# Fitting a minibinder to a Bacillaceae RNA 2',3'-cyclic phosphodiesterase

The site on this RNA 2',3'-cyclic phosphodiesterase from Bacillaceae mixes histidines and aromatic rings with arginines and lysines. A binder has to cover the nonpolar surfaces while giving the polar groups partners that make up for the water they lose.

Target sequence: MEGHHYFYALLLPQSIKEYLREKCDEIKCDFPFIRWVHQEDYHITLAFLGHATKEQLERADEYIQNAIYTAESFPLCLNEFGVFGRQESPRIFWANTFSSDSLNKLRKEVYDACVKTGFQLDPRPFKPHITLARNWSGEDRFQLEQLKQRLSVRQDFIAQYIVLYETHLDKTPKYVIKKKYKLLETAVGKGKD

Starting binder, 63 residues: MDKELKELLEFGGNEEVEKAFFRFKLKNRPIKTKEELEELADHVGIESDPETWYDEFMKEEEQ

In silico complex, binder last:
């Protein structure tokens, strides 16, 4: 019997999930991919743990709470579409955010808490993205610039929650929230000033 | 951090680094299927195409 995988993620507001799903619906007939991510599964991964025991997750929870108890909510803005893999036949179609010092700081706190628990994580720089679809399936080459001319993804939101997800590959949606952490609210958390 | 991975981060190309990270994860047995490997690649933002890496790594694990 296989065990579940776990990861920490930034939880996206429902309005952002719906916004992204509507954007994907506008293009999926002209830009086909083999798999389109369910809107409830949209997220920004902060730390991928893989397999974890109950004891490891309990220790991680402790370190996460200690690391982020003063972390405040912060604004983010979706920026543009992009891909990973071969440009003409990409493996991943995603949306990203504008650069955010707050997001980078939050990710570092989560990352370091997981390392302190004993997880061995990816040491490469953080690449925040929201996966929308997987494995290009069009008959012609994928053309990102044509997609971007049809569709923009600029949308502001407030990051308010971190979650621990459990992955169920045989389900849709496949990610189940196991723990939820609310960031502190501030007067400036909903915007600038 | 794996010593080999640390050296590749300083001197290796992007694909070499990504491949070494996947090999390191498989050695520690958190990833058992091709679908799980694809999930990992997505989560960490692998820019390369790891389609052939899984077969290579599964052969190595069986030996």
């Amino acid at each position: 019997m296989e065990g579940h995988h776990y990861f920490y993620a930034l939880l996206l507001p429902q309005s952002i999930k719906e916004y992204l799903r509507e954007k994907c619906d506008e293009i999926k007939c002209d830009f086909p991919f083999i798999r389109w991510v369910h809107q409830e599964d949209y997220h920004i991964t902060l730390a991928f743990l893989g397999h974890a025991t109950k004891e490891q997750l309990e220790r991680a929870d402790e370190y996460i709470q200690n690391a982020i108890y003063t972390a405040e909510s912060f604004p983010l803005c979706l920026n543009e579409f992009g891909v990973f893999g071969r440009q003409e036949s990409p493996r991943i179609f995603w949306a990203n955010t504008f650069s955010s010092d707050s997001l980078n700081k939050l990710r570092k706190e989560v990352y370091d808490a997981c390392v302190k628990t004993g997880f061995q994580l990816d040491p490469r720089p953080f690449k925040p993205h929201i996966t929308l679809a997987r494995n290009w399936s069009g008959e012609d080459r994928f053309q990102l610039e044509q997609l971007k001319q049809r569709l923009s993804v600029r949308q502001d939101f407030i990051a308010q929650y971190i979650v621990l997800y459990e992955t169920h590959l045989d389900k849709t949606p496949k990610y189940v929230i196991k723990k939820k952490y609310k960031l502190l609210e501030t007067a400036v958390g909903k915007g600038k000033d | 951090m794996d010593k080999e991975l640390k050296e590749l981060l300083e001197f290796g190309g992007n694909e070499e680094v990504e491949k070494a990270f996947f090999r390191f994860k498989l050695k520690n047995r958190p990833i058992k299927t091709k679908e799980e490997l694809e999930e990992l690649a997505d989560h960490v933002g692998i820019e390369s195409d790891p389609e052939t890496w899984y077969d290579e790594f599964m052969k190595e694990e069986e030996q």

All structures and binding effects here are computational predictions, with no experimental measurement behind them. Each design adds mutations to the parent, the best binder so far, and is compared with it. Mutated residues belong to the binder, and the partners they touch belong to the target.

## Ile31Val and Glu39Asp

Loop residue Ile31 packs against the target's Phe48. Glu39, in helix 3, forms salt bridges with Arg134 and Lys174, hydrogen-bonds to Tyr175 and touches Leu169. Shortening both is predicted to impair binding, so the starting binder remains the parent. No reliable bound arrangement emerges, and the loss cannot be assigned to either mutation.

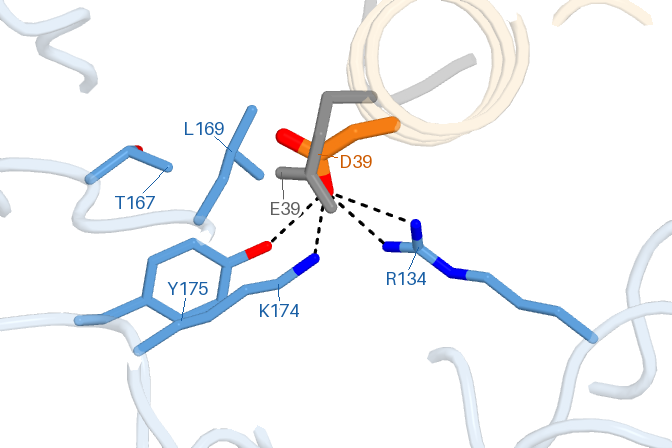
Glu39Asp near target Arg134, Lys174 and Tyr175, with the old side chain in gray, the new one in orange and target residues in blue. Only one of the repeated predictions is pictured each time, with dashes for its possible hydrogen bonds; the text follows the consensus of the predictions, so the two can differ.

## Asn28Ala and Glu39Tyr

Asn28, in helix 2, only grazes Gln120, while Glu39 pairs with Arg134 and Lys174. The design is predicted to destabilize the complex and is dropped. Its placement on the target is uncertain, but replacing a carboxylate with a bulky neutral ring beside basic residues is a plausible cost.

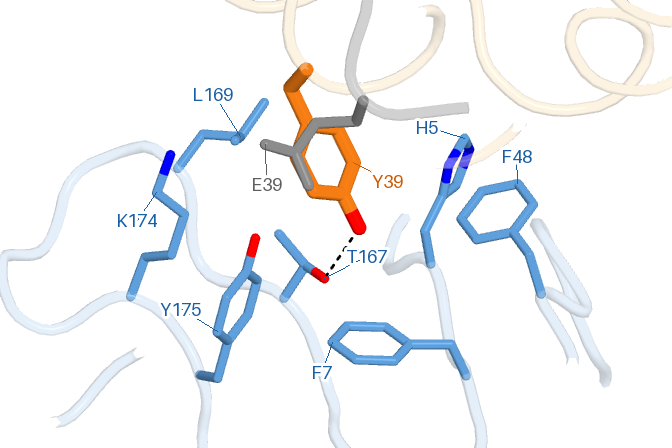
Glu39Tyr with target Leu169, Lys174 and Tyr175.

## Ile46Met and Glu47Ser

In the loop after helix 3, Ile46 hydrogen-bonds through its backbone to Arg91. Glu47 lies against Phe84, bonds backbone to backbone with Gly85 and forms a salt bridge with Lys127. These mutations are predicted to weaken binding, and the parent stays. The model finds no dependable fit. Serine may be too small to cover Phe84, although Met46 could also contribute.

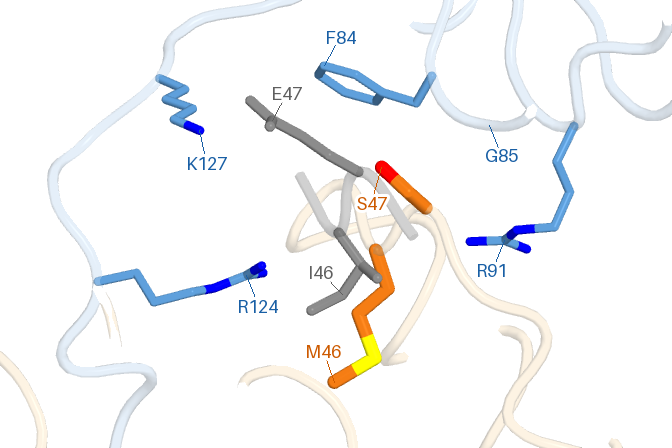
Ile46Met and Glu47Ser with target Phe84, Gly85, Arg91 and Lys127.

## Pro30Val and Val44Ala

Loop residue Pro30 just brushes His5 and His51. Val44, at the end of helix 3, packs against Asp122 and makes a backbone hydrogen bond to Arg124. This design is predicted to improve binding and becomes the parent.

Val30 now bonds backbone to backbone with His51. Ala44 keeps the Arg124 bond but leaves Asp122, and the binder's Glu18 loses its salt bridge to Lys127. Removing proline frees a backbone NH and loosens the loop, which may permit the new bond, though neither mutation is tested alone.

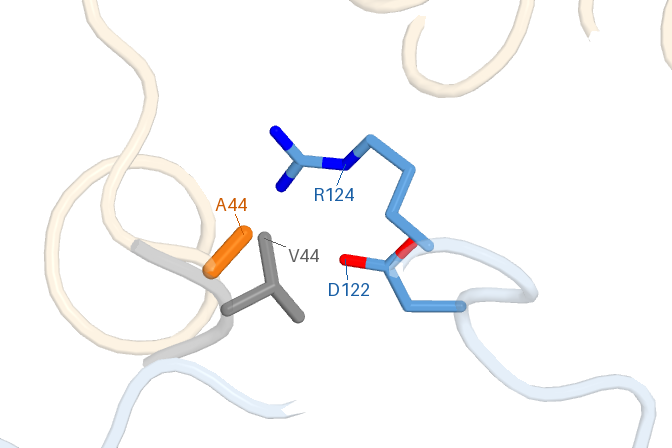
Val44Ala with target Asp122 and Arg124.

## Phe21Gln and Ile46Glu

Phe21, in helix 2, rests on Leu121, Asp122 and Pro123, and Ile46 offers its backbone to Arg91. Predicted binding is essentially unchanged, so the parent is retained.

Gln21 loses Leu121. Glu46 gives up the Arg91 bond but packs on Phe84, bonds to the Gly85 backbone and forms salt bridges with Arg124 and Lys127. Elsewhere, the binder's Glu39 parts from Arg134, and its Lys25 from Gln120. Gains and losses may cancel.

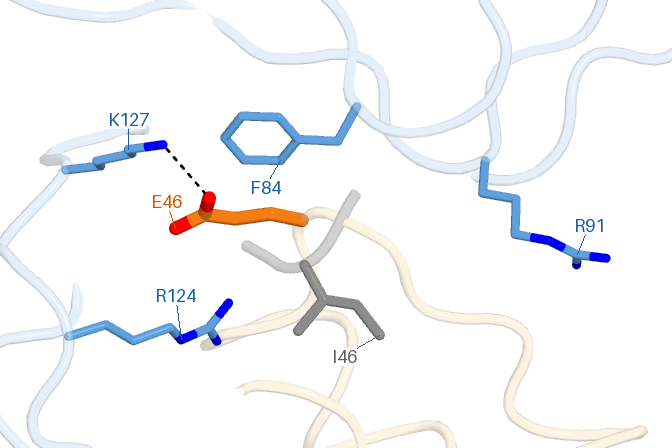
Ile46Glu among target Phe84, Arg91, Arg124 and Lys127.

## Glu36Asp and Glu38Asp

In helix 3, Glu36 packs against and hydrogen-bonds to His5 and His51, while Glu38 forms a salt bridge with Arg134. The shorter pair is predicted to destabilize the complex severely and is discarded. Asp36 only skims Leu169, and Asp38 only skims Arg91. Charge is conserved, so lost reach is a likely cause, perhaps compounded by aspartate's poorer fit in a helix.

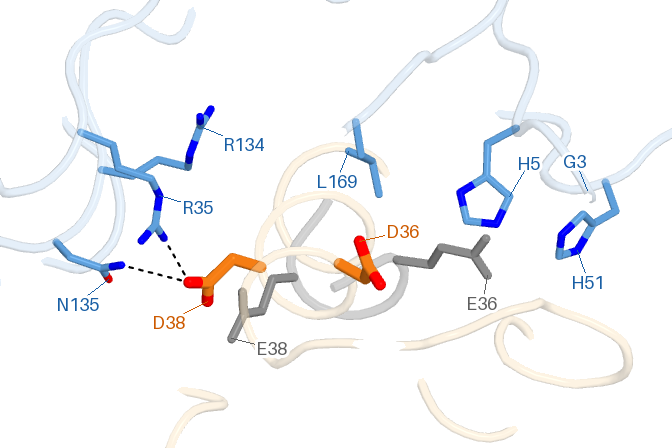
Glu36Asp and Glu38Asp with target His5, His51 and Arg134.

## Glu38Tyr and Asp42Asn

Glu38 pairs with Arg134. One helical turn along, Asp42 touches Ile92 and makes a backbone hydrogen bond to His129. Removing both charges is predicted to leave binding about the same, and the parent stands.

Tyr38 finds no lasting partner, while Asn42 keeps the old contacts and also packs on Arg134. The Glu38 salt bridge thus appears dispensable, which points toward position 36 as the larger problem in the previous design.

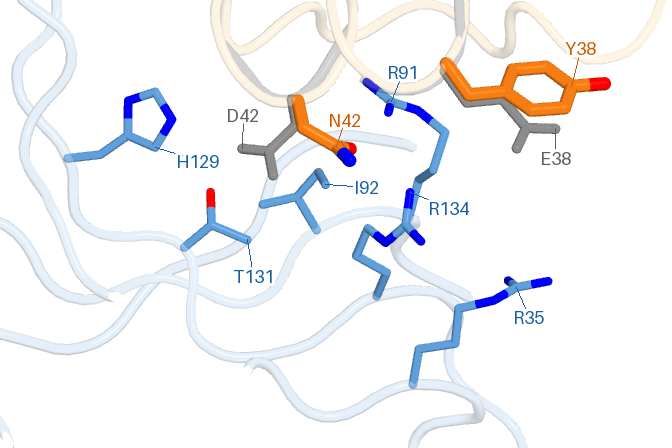
Glu38Tyr and Asp42Asn with target Ile92, His129 and Arg134.

## Glu18Arg and Glu47Ser

Glu18, in helix 2, lies along Arg124 and forms a salt bridge with it. Glu47 packs on Phe84. Together the mutations are predicted to weaken binding sharply, and neither is kept. The bound geometry is unresolved. Arginine facing Arg124 would turn attraction into repulsion, and Ser47 may add to the damage.

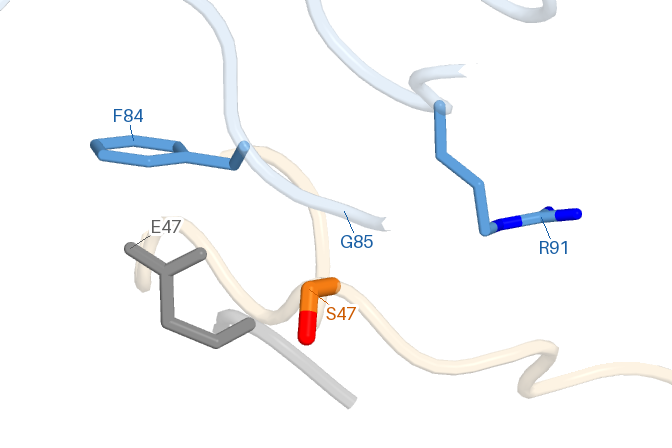
Glu47Ser with target Phe84, Gly85 and Arg91.

## Leu40Phe and Gly45Asn

Leu40, in helix 3, packs against Phe48. Gly45, just past the helix, sits in light contact with Phe84, Arg124, Lys127 and His129. Enlarging both is predicted to impair binding, so the parent is unchanged.

Phe40 still meets Phe48, and Asn45 packs on Phe84 and hydrogen-bonds to His129. However, the binder's Asp42 loses its His129 bond, and its Glu39 trades Arg134 and Leu169 for Thr167. The extra bulk may nudge helix 3 out of position.

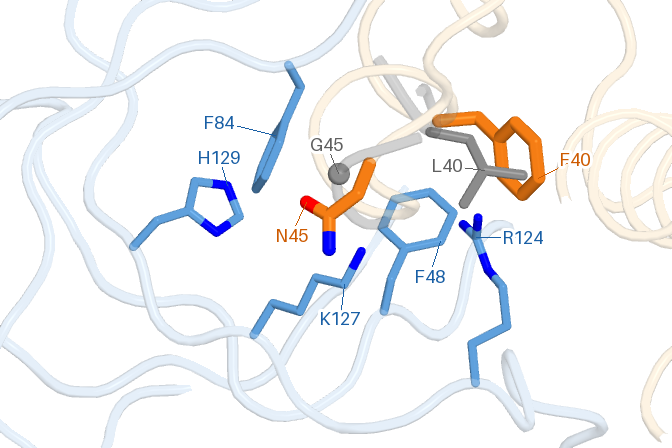
Leu40Phe and Gly45Asn with target Phe48, Phe84 and His129.

## Lys25Met and Glu39Asp

Lys25, in helix 2, hydrogen-bonds to the Gln120 backbone. Glu39 contacts Arg134, Leu169, Lys174 and Tyr175. The design is predicted to strengthen binding greatly and becomes the new parent.

Met25 only brushes Phe48 and Gln120. Asp39 lets go of Arg134, keeps its other partners and gains a hydrogen bond to His5. The binder's Asp49 also settles against Arg91, while its Phe21 leaves Leu121. The shorter acid may fit better here, and methionine removes a positive charge facing a basic site. Glu39Asp also appeared in the first design, so either its companion mutation or the parent matters.

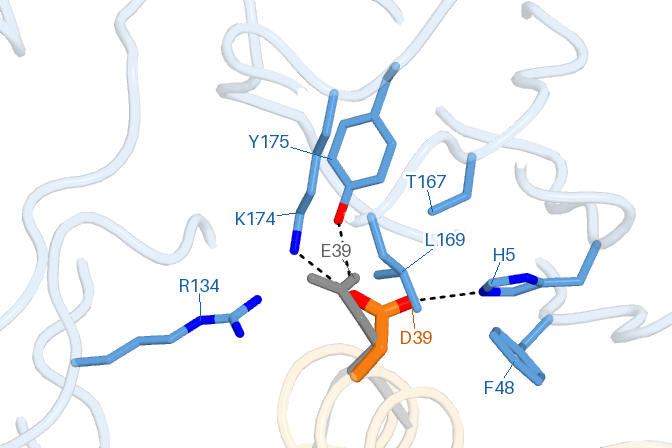
Glu39Asp with target His5, Arg134, Lys174 and Tyr175.

## Asn28Tyr and His43Asn

Asn28 has no persistent partner. The binder's His43, in helix 3, packs against Phe7, Thr45 and Phe48 and hydrogen-bonds to Thr45. These mutations are predicted to impair binding substantially and are set aside.

Tyr28 also finds no partner. Asn43 bonds to Thr45 and the target's own His43 but leaves both phenylalanines, and the following binder loop loses bonds to Lys127 and Gly85. Asparagine may fill this aromatic pocket less well than a ring does.

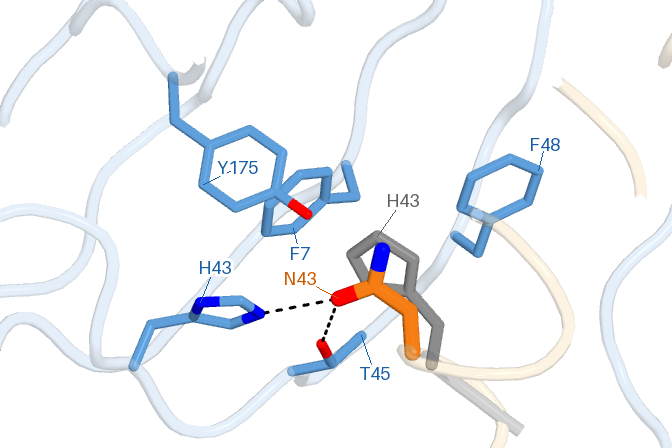
His43Asn with target Phe7, His43, Thr45 and Phe48.

## Leu9Tyr and Glu36Gln

Leu9, in helix 1, covers Pro123 and Arg124. Glu36 packs on His5 and His51 and hydrogen-bonds to the latter. The pair is predicted to destabilize the complex markedly, and the parent is kept.

Tyr9 extends its contacts to Pro125. Gln36 bonds to His5 and abandons His51, while the binder's Asp39 loses its own His5 bond. Position 36 may need both glutamate's length and its charge, although Tyr9 could share the cost.

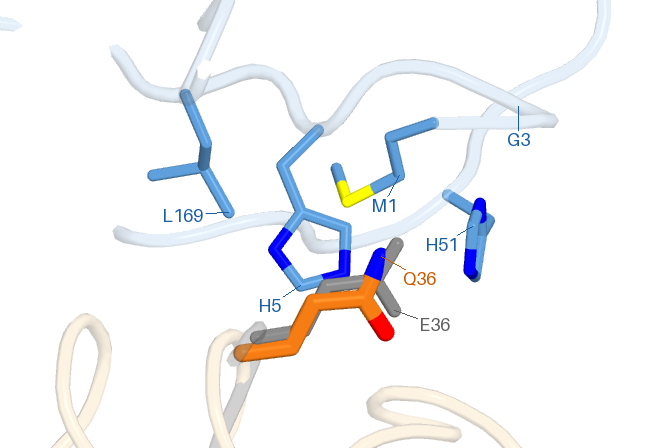
Glu36Gln with target His5 and His51.

## Arg29Ala and His43Asn

Loop residue Arg29 makes glancing contact with His51, and the binder's His43 sits among Phe7, Thr45 and Phe48. This design is predicted to weaken binding and is not carried forward.

Ala29 still grazes His51. This time Asn43 keeps all the pocket contacts and also bonds to the target's His43, so the contacts do not explain the loss. Both designs with Asn43 fall short, which suggests a preference for histidine.

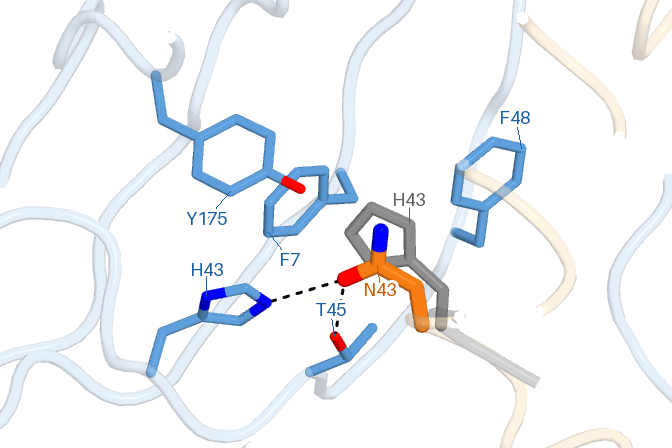
His43Asn beside target Phe7, His43, Thr45 and Phe48.

## Glu18Lys and Phe24Ser

Along helix 2, Glu18 forms a salt bridge with Arg124 and Phe24 packs against Gln120. Replacing them is predicted to impair binding heavily, so the parent remains. No trustworthy complex is obtained. As with Arg18, a positive charge probably repels Arg124, and serine also removes a broad packing surface.

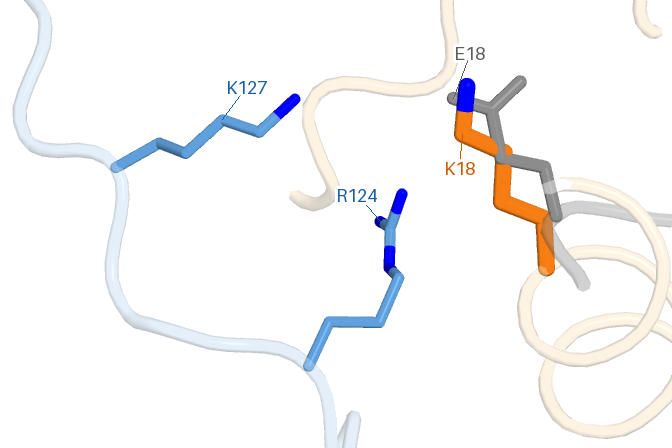
Glu18Lys with target Arg124 and Lys127.

## Phe21Gln and Asn28Tyr

Phe21 lies on Asp122 and Pro123, while Asn28 makes no stable contact. The mutations are predicted to weaken binding by a wide margin and are not adopted. The binder's position is poorly defined. Gln21 was tolerated alongside Glu46, whereas both designs with Tyr28 fare badly, so tyrosine is suspect, though no contact shows why.

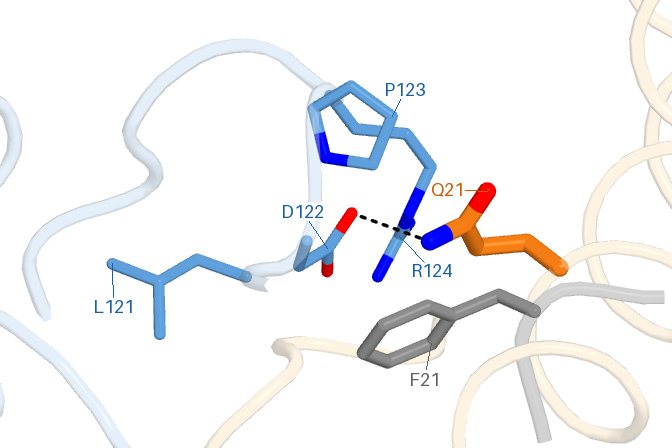
Phe21Gln with target Leu121, Asp122, Pro123 and Arg124.

## The final design

The best design carries Lys25Met, Pro30Val, Glu39Asp and Val44Ala. It is predicted to bind much more strongly than the starting binder, with a confidently modelled interface.

Final sequence: MDKELKELLEFGGNEEVEKAFFRFMLKNRVIKTKEELEDLADHAGIESDPETWYDEFMKEEEQ

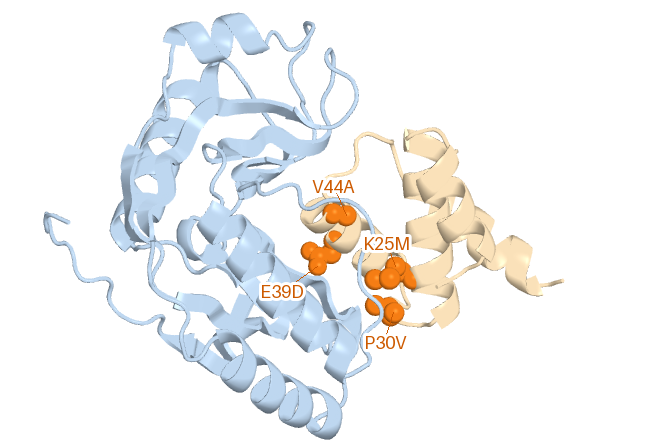
The final complex, with the target in pale blue, the binder in pale orange and side chains that differ from the start as orange spheres.

## What this target wants

The predictions favor an interface centered on the binder's helix 3. Glutamate at 36 reaches the target's His5 and His51, and aspartate at 39 meets His5, Lys174 and Tyr175. Histidine at 43 fits against Phe7, Thr45 and Phe48, with the aliphatic Ile31 and Leu40 also covering Phe48. Binder positions 38 and 42 tolerate neutral replacements together.

On the flanks, the models favor an acid at binder position 18 facing Arg124, nonpolar cover for Pro123 from Leu5, Leu9 and Phe21, and Glu47 against Phe84. Backbone bonds from Val30 and from residues 44 to 46 and 48 help seat the binder, with small side chains at 44 and 45. Methionine at 25 belongs to the favored combination despite making little contact.

The predictions disfavor positive charge at 18, a shorter or neutral residue at 36, tyrosine at 28 or 39, asparagine at 43, serine at 47, and added bulk at 40 and 45 together. Because every mutation comes paired with another, preferences that recur across designs deserve the most weight.